Engineer: The target is a DUF3379 domain-containing protein from Lachnospiraceae, possibly just one domain of it: MEETYVITTDGIMKKDEASGSVVREISTKEELEDLIERIPYIQTLQAPNSKFRKERYQMALDECDDIEWVKIIKSVYLRMKEKRYDEFEVEYADRAKAFLYKEIAIRFEIPFGEVEEFLNKTIQKGLKEF

The starting binder is a nanobody, numbered sequentially along its chain: QVQLVETGGGLVQAGGSLRLSCVASGGTLIILIMGWFRQAPGKERDFVAGININDGDTYYQDSVKGRFTISRDNAKNTVYLQMNSLKPEDTAVYYCKALVSTDRNGKDIKDVWGRGTLVTVSS

Modelled complex:
């Protein structure tokens, strides 16, 4: 029997504790499994400058959509790896992780702090079969 | 439609090196990952190495790790496999593979294969 958790503008919480601003229920485990397999293939967000990039990240975050959250996380990761990020980008990545990793933590029953390692291992295993 | 052309195969002595190239051409599809598989006589086609075209992350089969290096030149739509310390067990037909998509969300992924290039490592 599925536990009822919802996404709100203030975070993920149980449906009976939520007030007002419910956007949607969190994704099912099956939807998240499909998403995880897709992560290597989701392309990053492109922007010509920092102002447009911030606006693009905000628009993506506001969609409350798993794929859009992945785009933010991957975009910031790549720019940090290349040492060309702006400080605001870390905040947006952390906000996207706060939603996406929480869904994964709930559905896969793992601690929030272990989600990133879990994702990296799962993705690496799948990529050897590309 | 994307097409893959491999070059660089040949005969080499054990302990030697070869560099394979795979050039992608044609099509409007987004190339997501490129990589190499190999097929020895009487065996199934096995993964060797792959590279994510967007972020440059690389992946290797354990048996080639430390000896083979995959790299990319996105300006030329080319992926390279540098093969060092070659062994007779590396003898195979090497195939380039690409995963391609029609969108940026990683949906509708399709495989494209090259024709292969023969690598023979003599003892």
């Amino acid at each position: 029997m599925e536990e009822t958790y919802v996404i709100t503008t203030d975070g993920i919480m149980k449906k009976d504790e939520a007030s007002g601003s419910v956007v949607r229920e969190i994704s099912t485990k099956e939807e998240l499994e499909d998403l995880i397999e897709r992560i290597p293939y989701i392309q990053t967000l492109q922007a010509p400058n920092s102002k447009f990039r911030k606006e693009r990240y905000q628009m993506a975050l506001d969609e409350c959509d798993d794929i859009e959250w992945v785009k933010i996380i991957k975009s910031v990761y790549l720019r940090m790896k290349e040492k060309r990020y702006d400080e605001f980008e870390v905040e947006y990545a952390d906000r996207a992780k706060a939603f996406l990793y929480k869904e994964i933590a709930i559905r896969f029953e793992i601690p929030f702090g272990e989600v990133e390692e879990f994702l990296n291992k799962t993705i690496q295993k799948g990529l050897k079969e590309f | 439609q994307v097409q893959l052309v491999e070059t660089g195969g040949g005969l080499v002595q054990a302990g030697g090196s070869l560099r394979l190239s795979c050039v992608a051409s044609g099509g409007t599809l987004i190339i997501l990952i490129m990589g190499w598989f190999r097929q020895a006589p009487g065996k199934e086609r096995d993964f060797v190495a792959g590279i994510n075209i967007n972020d440059g992350d690389t992946y290797y089969q354990d048996s080639v790790k430390g000896r083979f290096t995959i790299s990319r030149d996105n300006a030329k739509n080319t992926v390279y496999l540098q093969m060092n310390s070659l062994k007779p067990e590396d003898t195979a037909v090497y195939y380039c593979k690409a995963l391609v998509s029609t969108d940026r969300n990683g949906k509708d992924i399709k495989d494209v294969w090259g024709r292969g290039t023969l690598v023979t490592v003599s003892s």

Where do they meet?

Analyst: The target offers helical residues, including Arg38, Pro40, Tyr41, Lys71, Lys81, Leu127 and Lys128, and loop residues, including Gln43, Thr44 and Phe130. The binder reaches them with all three CDR loops and part of its framework. Every structure and effect here comes from a computed prediction, not a measurement.

Engineer: The starting design is the current lead. How does R104P, in CDR3, change binding?

Analyst: It erodes predicted binding. The binder's Arg104 packs on the target's Gln43 and hydrogen-bonds to the backbones of Gln43 and Thr44. Proline keeps only the packing. It has no backbone NH to donate, which probably contributes, and new CDR2 contacts don't compensate.

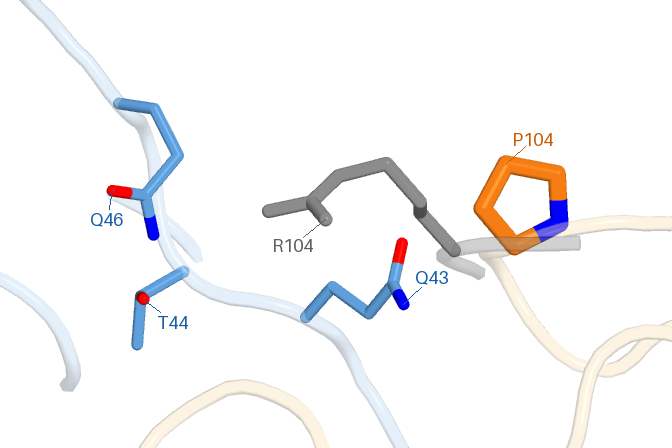
R104P near the target's Gln43, Thr44 and Gln46, with the old side chain gray, the new one orange and target residues blue. These views use one predicted model apiece and draw its polar contacts as dashes; the text counts only contacts that most of the models share.

Engineer: Does K110Y, also in CDR3, hurt or help?

Analyst: It hurts, in the prediction. Neither lysine nor tyrosine holds a steady contact with the target, so the contacts don't explain the drop.

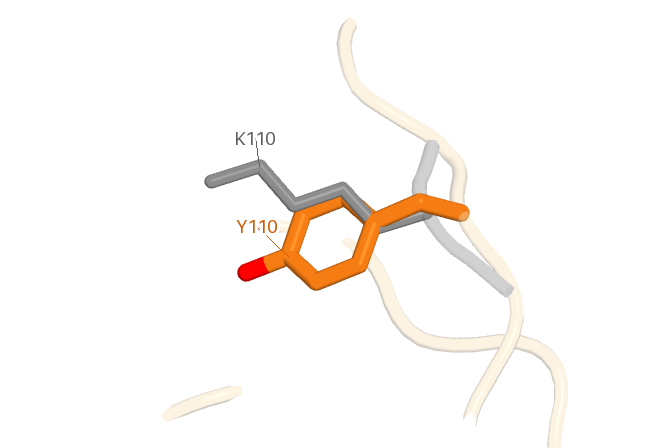
K110Y, with no target residue close enough to be drawn.

Engineer: Is G106N, in the same loop, an upgrade over the current lead?

Analyst: No, it's a large predicted downgrade. The binder's Gly106 only grazes the target's Arg38, Tyr41 and Ile42, and with asparagine there is no reliable model of the complex. The spot may be too tight for a polar side chain that size.

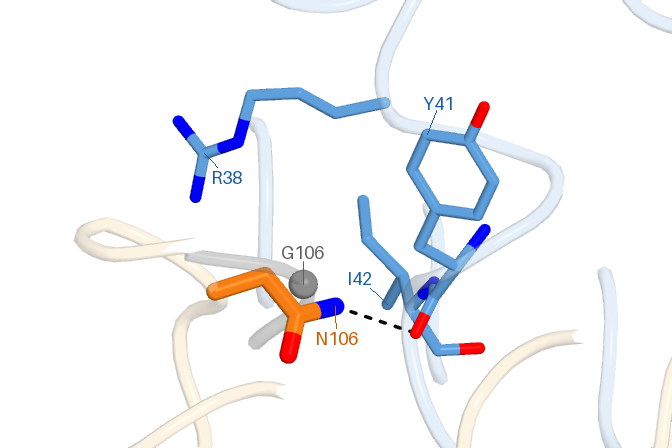
G106N beside the target's Arg38, Tyr41 and Ile42.

Engineer: What does L32Y do in CDR1?

Analyst: It sharply erodes predicted binding. The binder's Leu32 rests against the target's Tyr41, while the tyrosine candidate finds no dependable placement. A larger ring with a polar tip probably fits poorly where leucine sits.

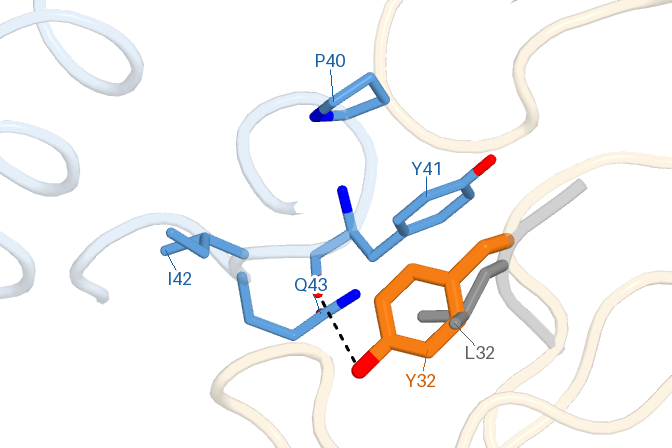
L32Y with the target's Pro40, Tyr41, Ile42 and Gln43.

Engineer: Does Y59D, in CDR2, help or hurt?

Analyst: Neither, as modelled. The binder's Tyr59 lies against the target's Gln124 and Leu127, and aspartate keeps only Leu127. The binder's Ile33 shifts from Tyr41 to Leu127, its Leu32 gains Gln43, and its Asp57 loses a salt bridge to Lys81. These changes may offset each other, and the lead stays.

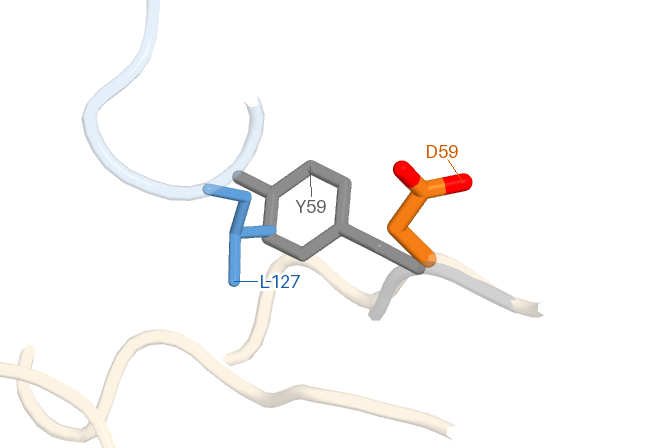
Y59D near the target's Leu127, with the old binder laid onto the new pose.

Engineer: Is the CDR2 charge reversal D57R an upgrade?

Analyst: No, it's a predicted sideways move. The salt bridge to the target's Lys81 goes, and arginine only brushes Tyr77. Meanwhile the binder's Asn54 gains contacts with the target's Gln43 and Thr44. Either they compensate or the bridge matters little.

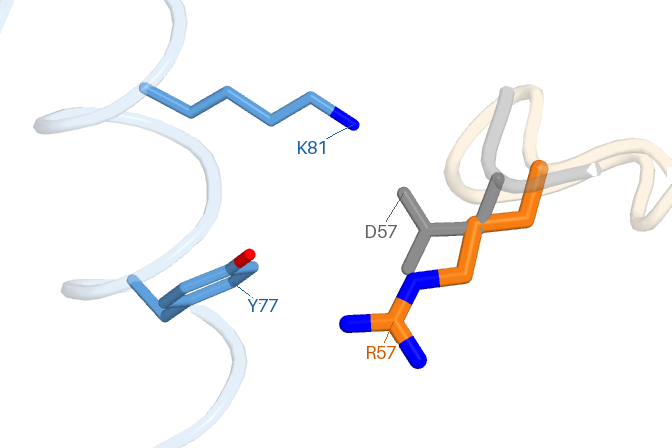
D57R beside the target's Tyr77 and Lys81.

Engineer: How does I30Q, in CDR1, affect binding?

Analyst: It weakens predicted binding. The binder's Ile30 lightly touches the target's Gln43, and glutamine makes no lasting contact. So small a loss hardly explains the result, though isoleucine might also help shape the loop.

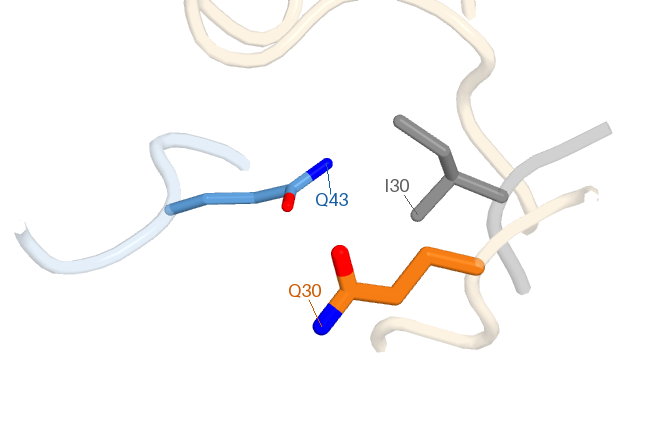
I30Q near the target's Gln43.

Engineer: Does N105D, in CDR3, hurt or help?

Analyst: Neither, by the prediction. Both side chains pack on the target's Ile67. Aspartate turns a hydrogen bond with Lys71 into a salt bridge, but also puts negative charge near the target's Glu68. Attraction and repulsion plausibly cancel.

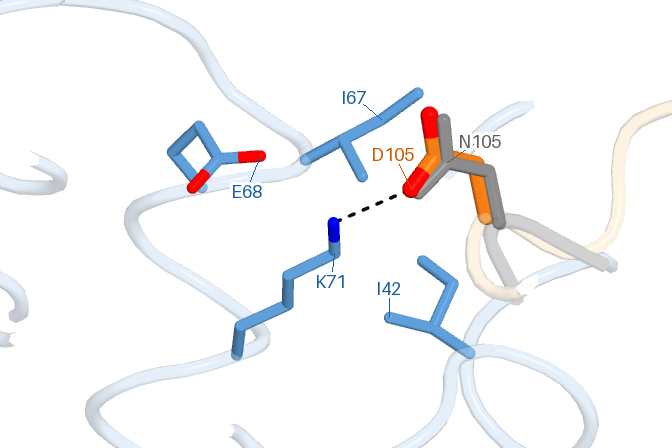
N105D among the target's Ile42, Ile67, Glu68 and Lys71.

Engineer: Is N52L in CDR2, together with K110Y, an upgrade?

Analyst: Yes, it's a predicted upgrade, and both mutations enter the current lead. At binder position 52, a hydrogen bond to the target's Pro40 backbone gives way to packing on Pro40 and Leu127, nonpolar partners that suit leucine. The binder's Asn54 also gains Gln43 and Thr44, and its Asp57 bonds to Tyr77. Tyr110 still makes no steady contact and fared worse alone, so Leu52 is the likelier cause.

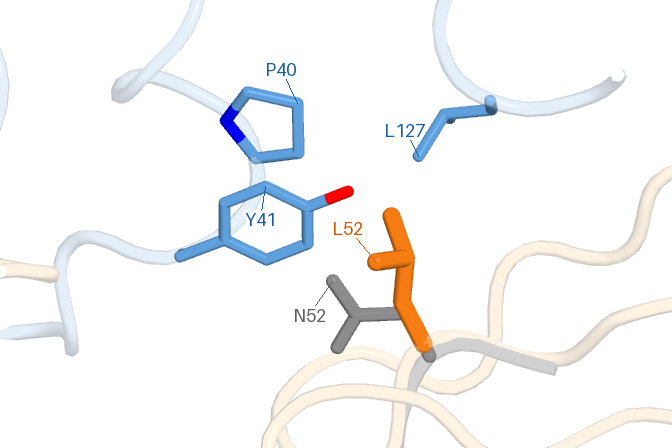
N52L with the target's Pro40, Tyr41 and Leu127.

Engineer: What do G35Q in CDR1 and I109L in CDR3 do together?

Analyst: They greatly erode predicted binding. In the lead, the binder's Gly35 just reaches the target's Phe130 and its Ile109 packs on Tyr41. The candidate has no trustworthy bound arrangement. Glutamine might crowd Phe130, or leucine's different branching might suit Tyr41 less, but the two can't be separated.

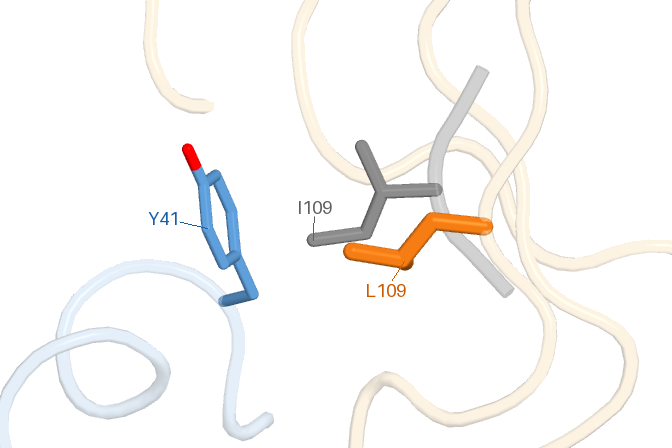
I109L beside the target's Tyr41.

Engineer: Does R104S help or hurt?

Analyst: It hurts badly, in the prediction. Serine keeps the packing and backbone bond with the target's Gln43 and adds a bond to Lys71 but, like proline, misses Thr44. The binder's Asp57 also loses Tyr77, and its Asp62 loses a salt bridge to Lys128. Arginine's reach may help seat the wider interface.

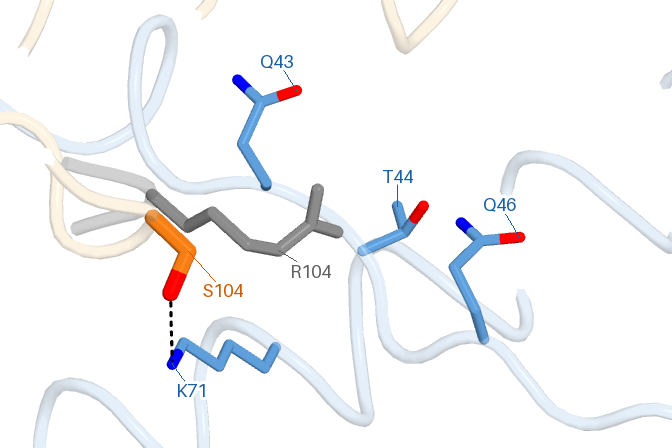
R104S with the target's Gln43, Thr44, Gln46 and Lys71.

Engineer: Is G106A an upgrade over the current lead?

Analyst: Yes, it's a predicted upgrade and becomes the lead. Where glycine made glancing contact, alanine packs on the target's Tyr41, and its backbone hydrogen-bonds to Arg38. The gain comes even though the binder's Asn54 and Arg104 lose bonds to Thr44, and its Asp57 to Tyr77. A methyl group seems to fill a space too small for asparagine.

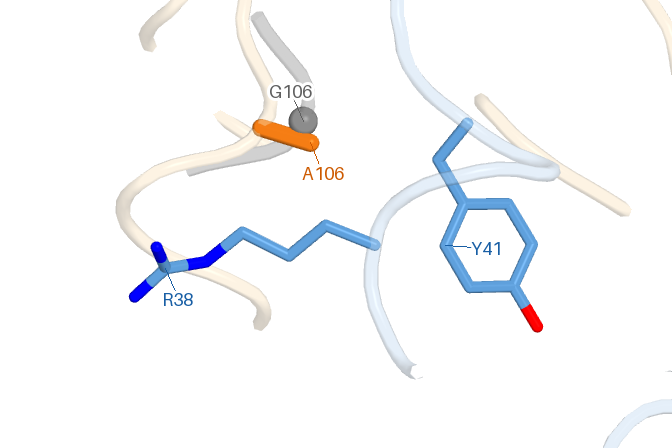
G106A against the target's Arg38 and Tyr41.

Engineer: How does N54E, in CDR2, change binding?

Analyst: It strongly boosts predicted binding and is carried forward. In the lead, the binder's Asn54 only skims the target's Gln43, Thr44 and Leu78. Glutamate packs on Gln43 and Thr44 and hydrogen-bonds to both the backbone and side chain of Thr44, probably helped by its extra length and charged acceptor group. The binder's Arg104 and Asp57 recover their lost bonds and its Ile30 settles on Gln43, though its Asp55 leaves Leu78.

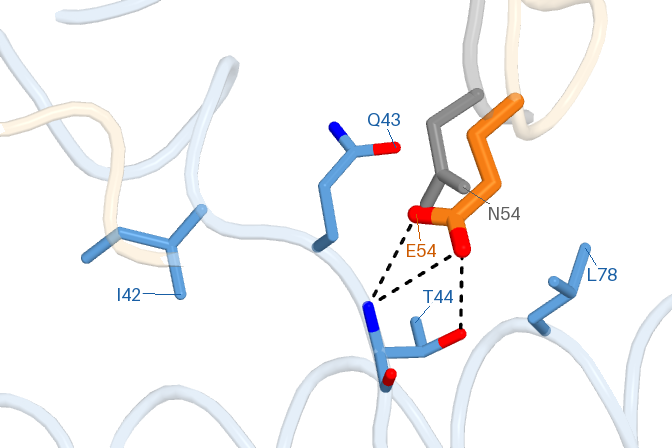
N54E among the target's Ile42, Gln43, Thr44 and Leu78.

Engineer: Does L32E hurt or help?

Analyst: It hurts the predicted binding severely. Glutamate still packs on the target's Tyr41 and adds a hydrogen bond to Gln43, but the binder's Ile30 loses Gln43, and its Asp55 and Asp57 lose hydrogen bonds to Lys81 and Tyr77. Along with the tyrosine result, this suggests the position needs a compact nonpolar side chain.

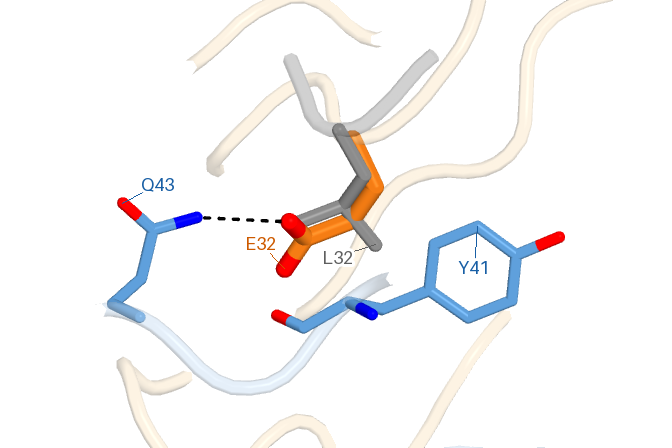
L32E beside the target's Tyr41 and Gln43.

Engineer: Is L52A with R104Y an upgrade?

Analyst: No, it's a steep predicted downgrade. The binder's Leu52 now packs on the target's Pro40, Tyr41 and Leu127, and alanine holds none of them. Tyr104 keeps the Gln43 contacts but drops the bond to Thr44, and the binder's Asp57 loses Tyr77. Either mutation, or both, could be responsible.

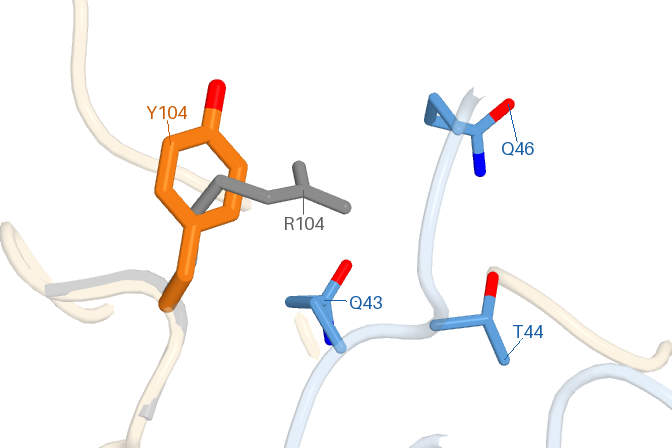
R104Y with the target's Gln43, Thr44 and Gln46.

Engineer: What happens with L32N and L52S together?

Analyst: Predicted binding falls sharply. The binder's Asn32 stays against the target's Tyr41 and bonds to its backbone, while Ser52 has no steady contact. The binder's Ile33 gains Leu127 and its Ala106 gains Ile42, to no avail. Removing nonpolar bulk around Tyr41 is a likely cause, though neither mutation is isolated.

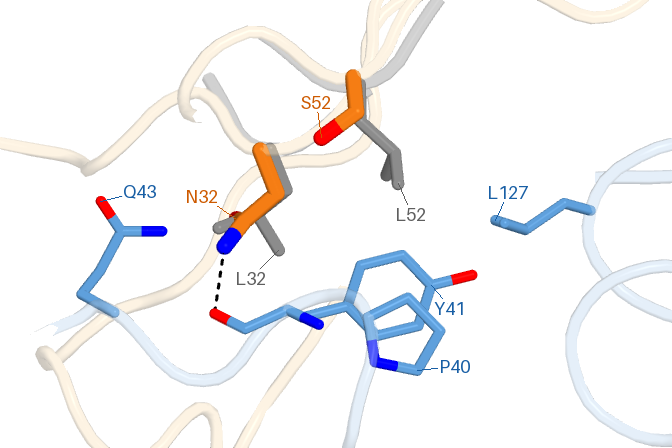
L32N and L52S near the target's Pro40, Tyr41, Gln43 and Leu127.

Engineer: Does D55N, in CDR2, help or hurt?

Analyst: Neither, as computed. This binder residue hydrogen-bonds to the target's Lys81 through its backbone, which asparagine does equally well. The side chain's charge appears dispensable.

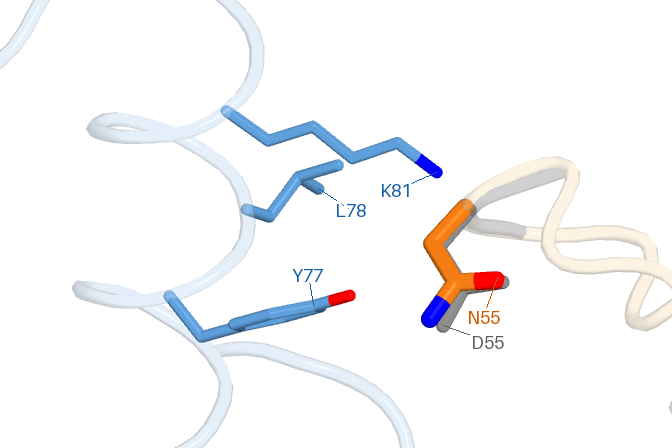
D55N near the target's Tyr77, Leu78 and Lys81.

Engineer: Is G56R, next door, an upgrade?

Analyst: No, it's a sideways move in the prediction. Glycine and arginine both make only marginal contact with the target's Lys81, so the added side chain probably points into solvent. The lead is unchanged.

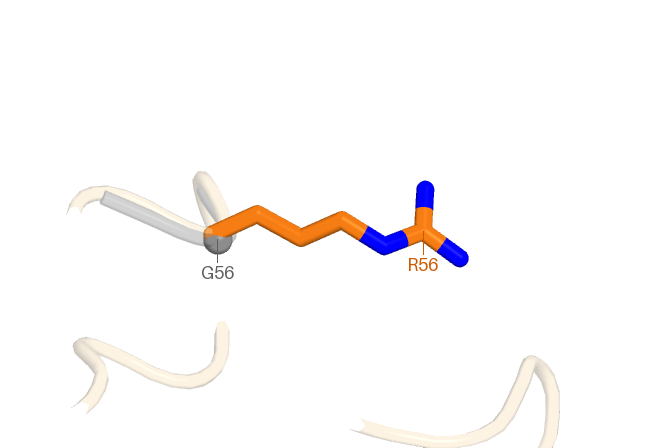
G56R, with no target residue close enough to be drawn.

Engineer: Which design comes out best overall?

Analyst: The one carrying N52L, N54E, G106A and K110Y, which is predicted to bind far better than the start, with a confidently modelled interface: QVQLVETGGGLVQAGGSLRLSCVASGGTLIILIMGWFRQAPGKERDFVAGILIEDGDTYYQDSVKGRFTISRDNAKNTVYLQMNSLKPEDTAVYYCKALVSTDRNAKDIYDVWGRGTLVTVSS

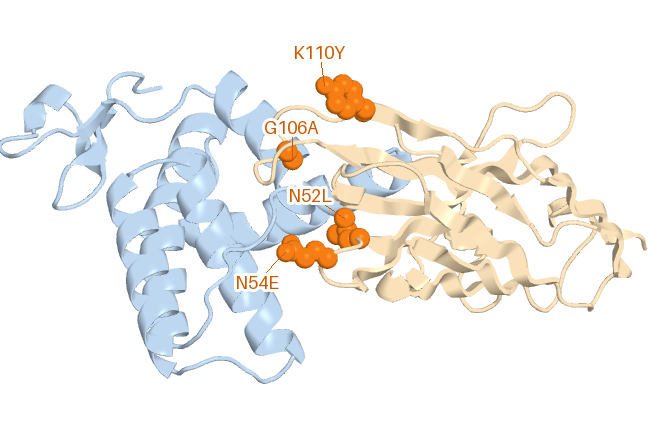
The final complex, with the target pale blue, the binder pale orange and side chains that differ from the start as orange spheres.

Engineer: So what does this target want from a binder?

Analyst: The predictions favor nonpolar packing around the target's Tyr41: leucine at binder positions 32 and 52, the latter also reaching Pro40 and Leu127, and alanine at 106. The binder's Ile33, Leu99 and Ile109 complete that cluster, and its Phe37, Phe47 and Lys97 meet the target's Phe130, though none of these is varied alone. At the target's Gln43 and Thr44, the predictions favor hydrogen bonding from glutamate at 54 and arginine at 104, with isoleucine kept at 30.

Binder positions 55, 56, 57, 59 and 105 tolerate the charge changes tried, without predicted gain, and Tyr110 shows no benefit of its own. The predictions argue against aromatic or charged replacements at 32, a side chain as large as asparagine at 106, and giving up Arg104. Shrinking Leu52 and pairing G35Q with I109L also look risky, though that evidence comes only from double mutations.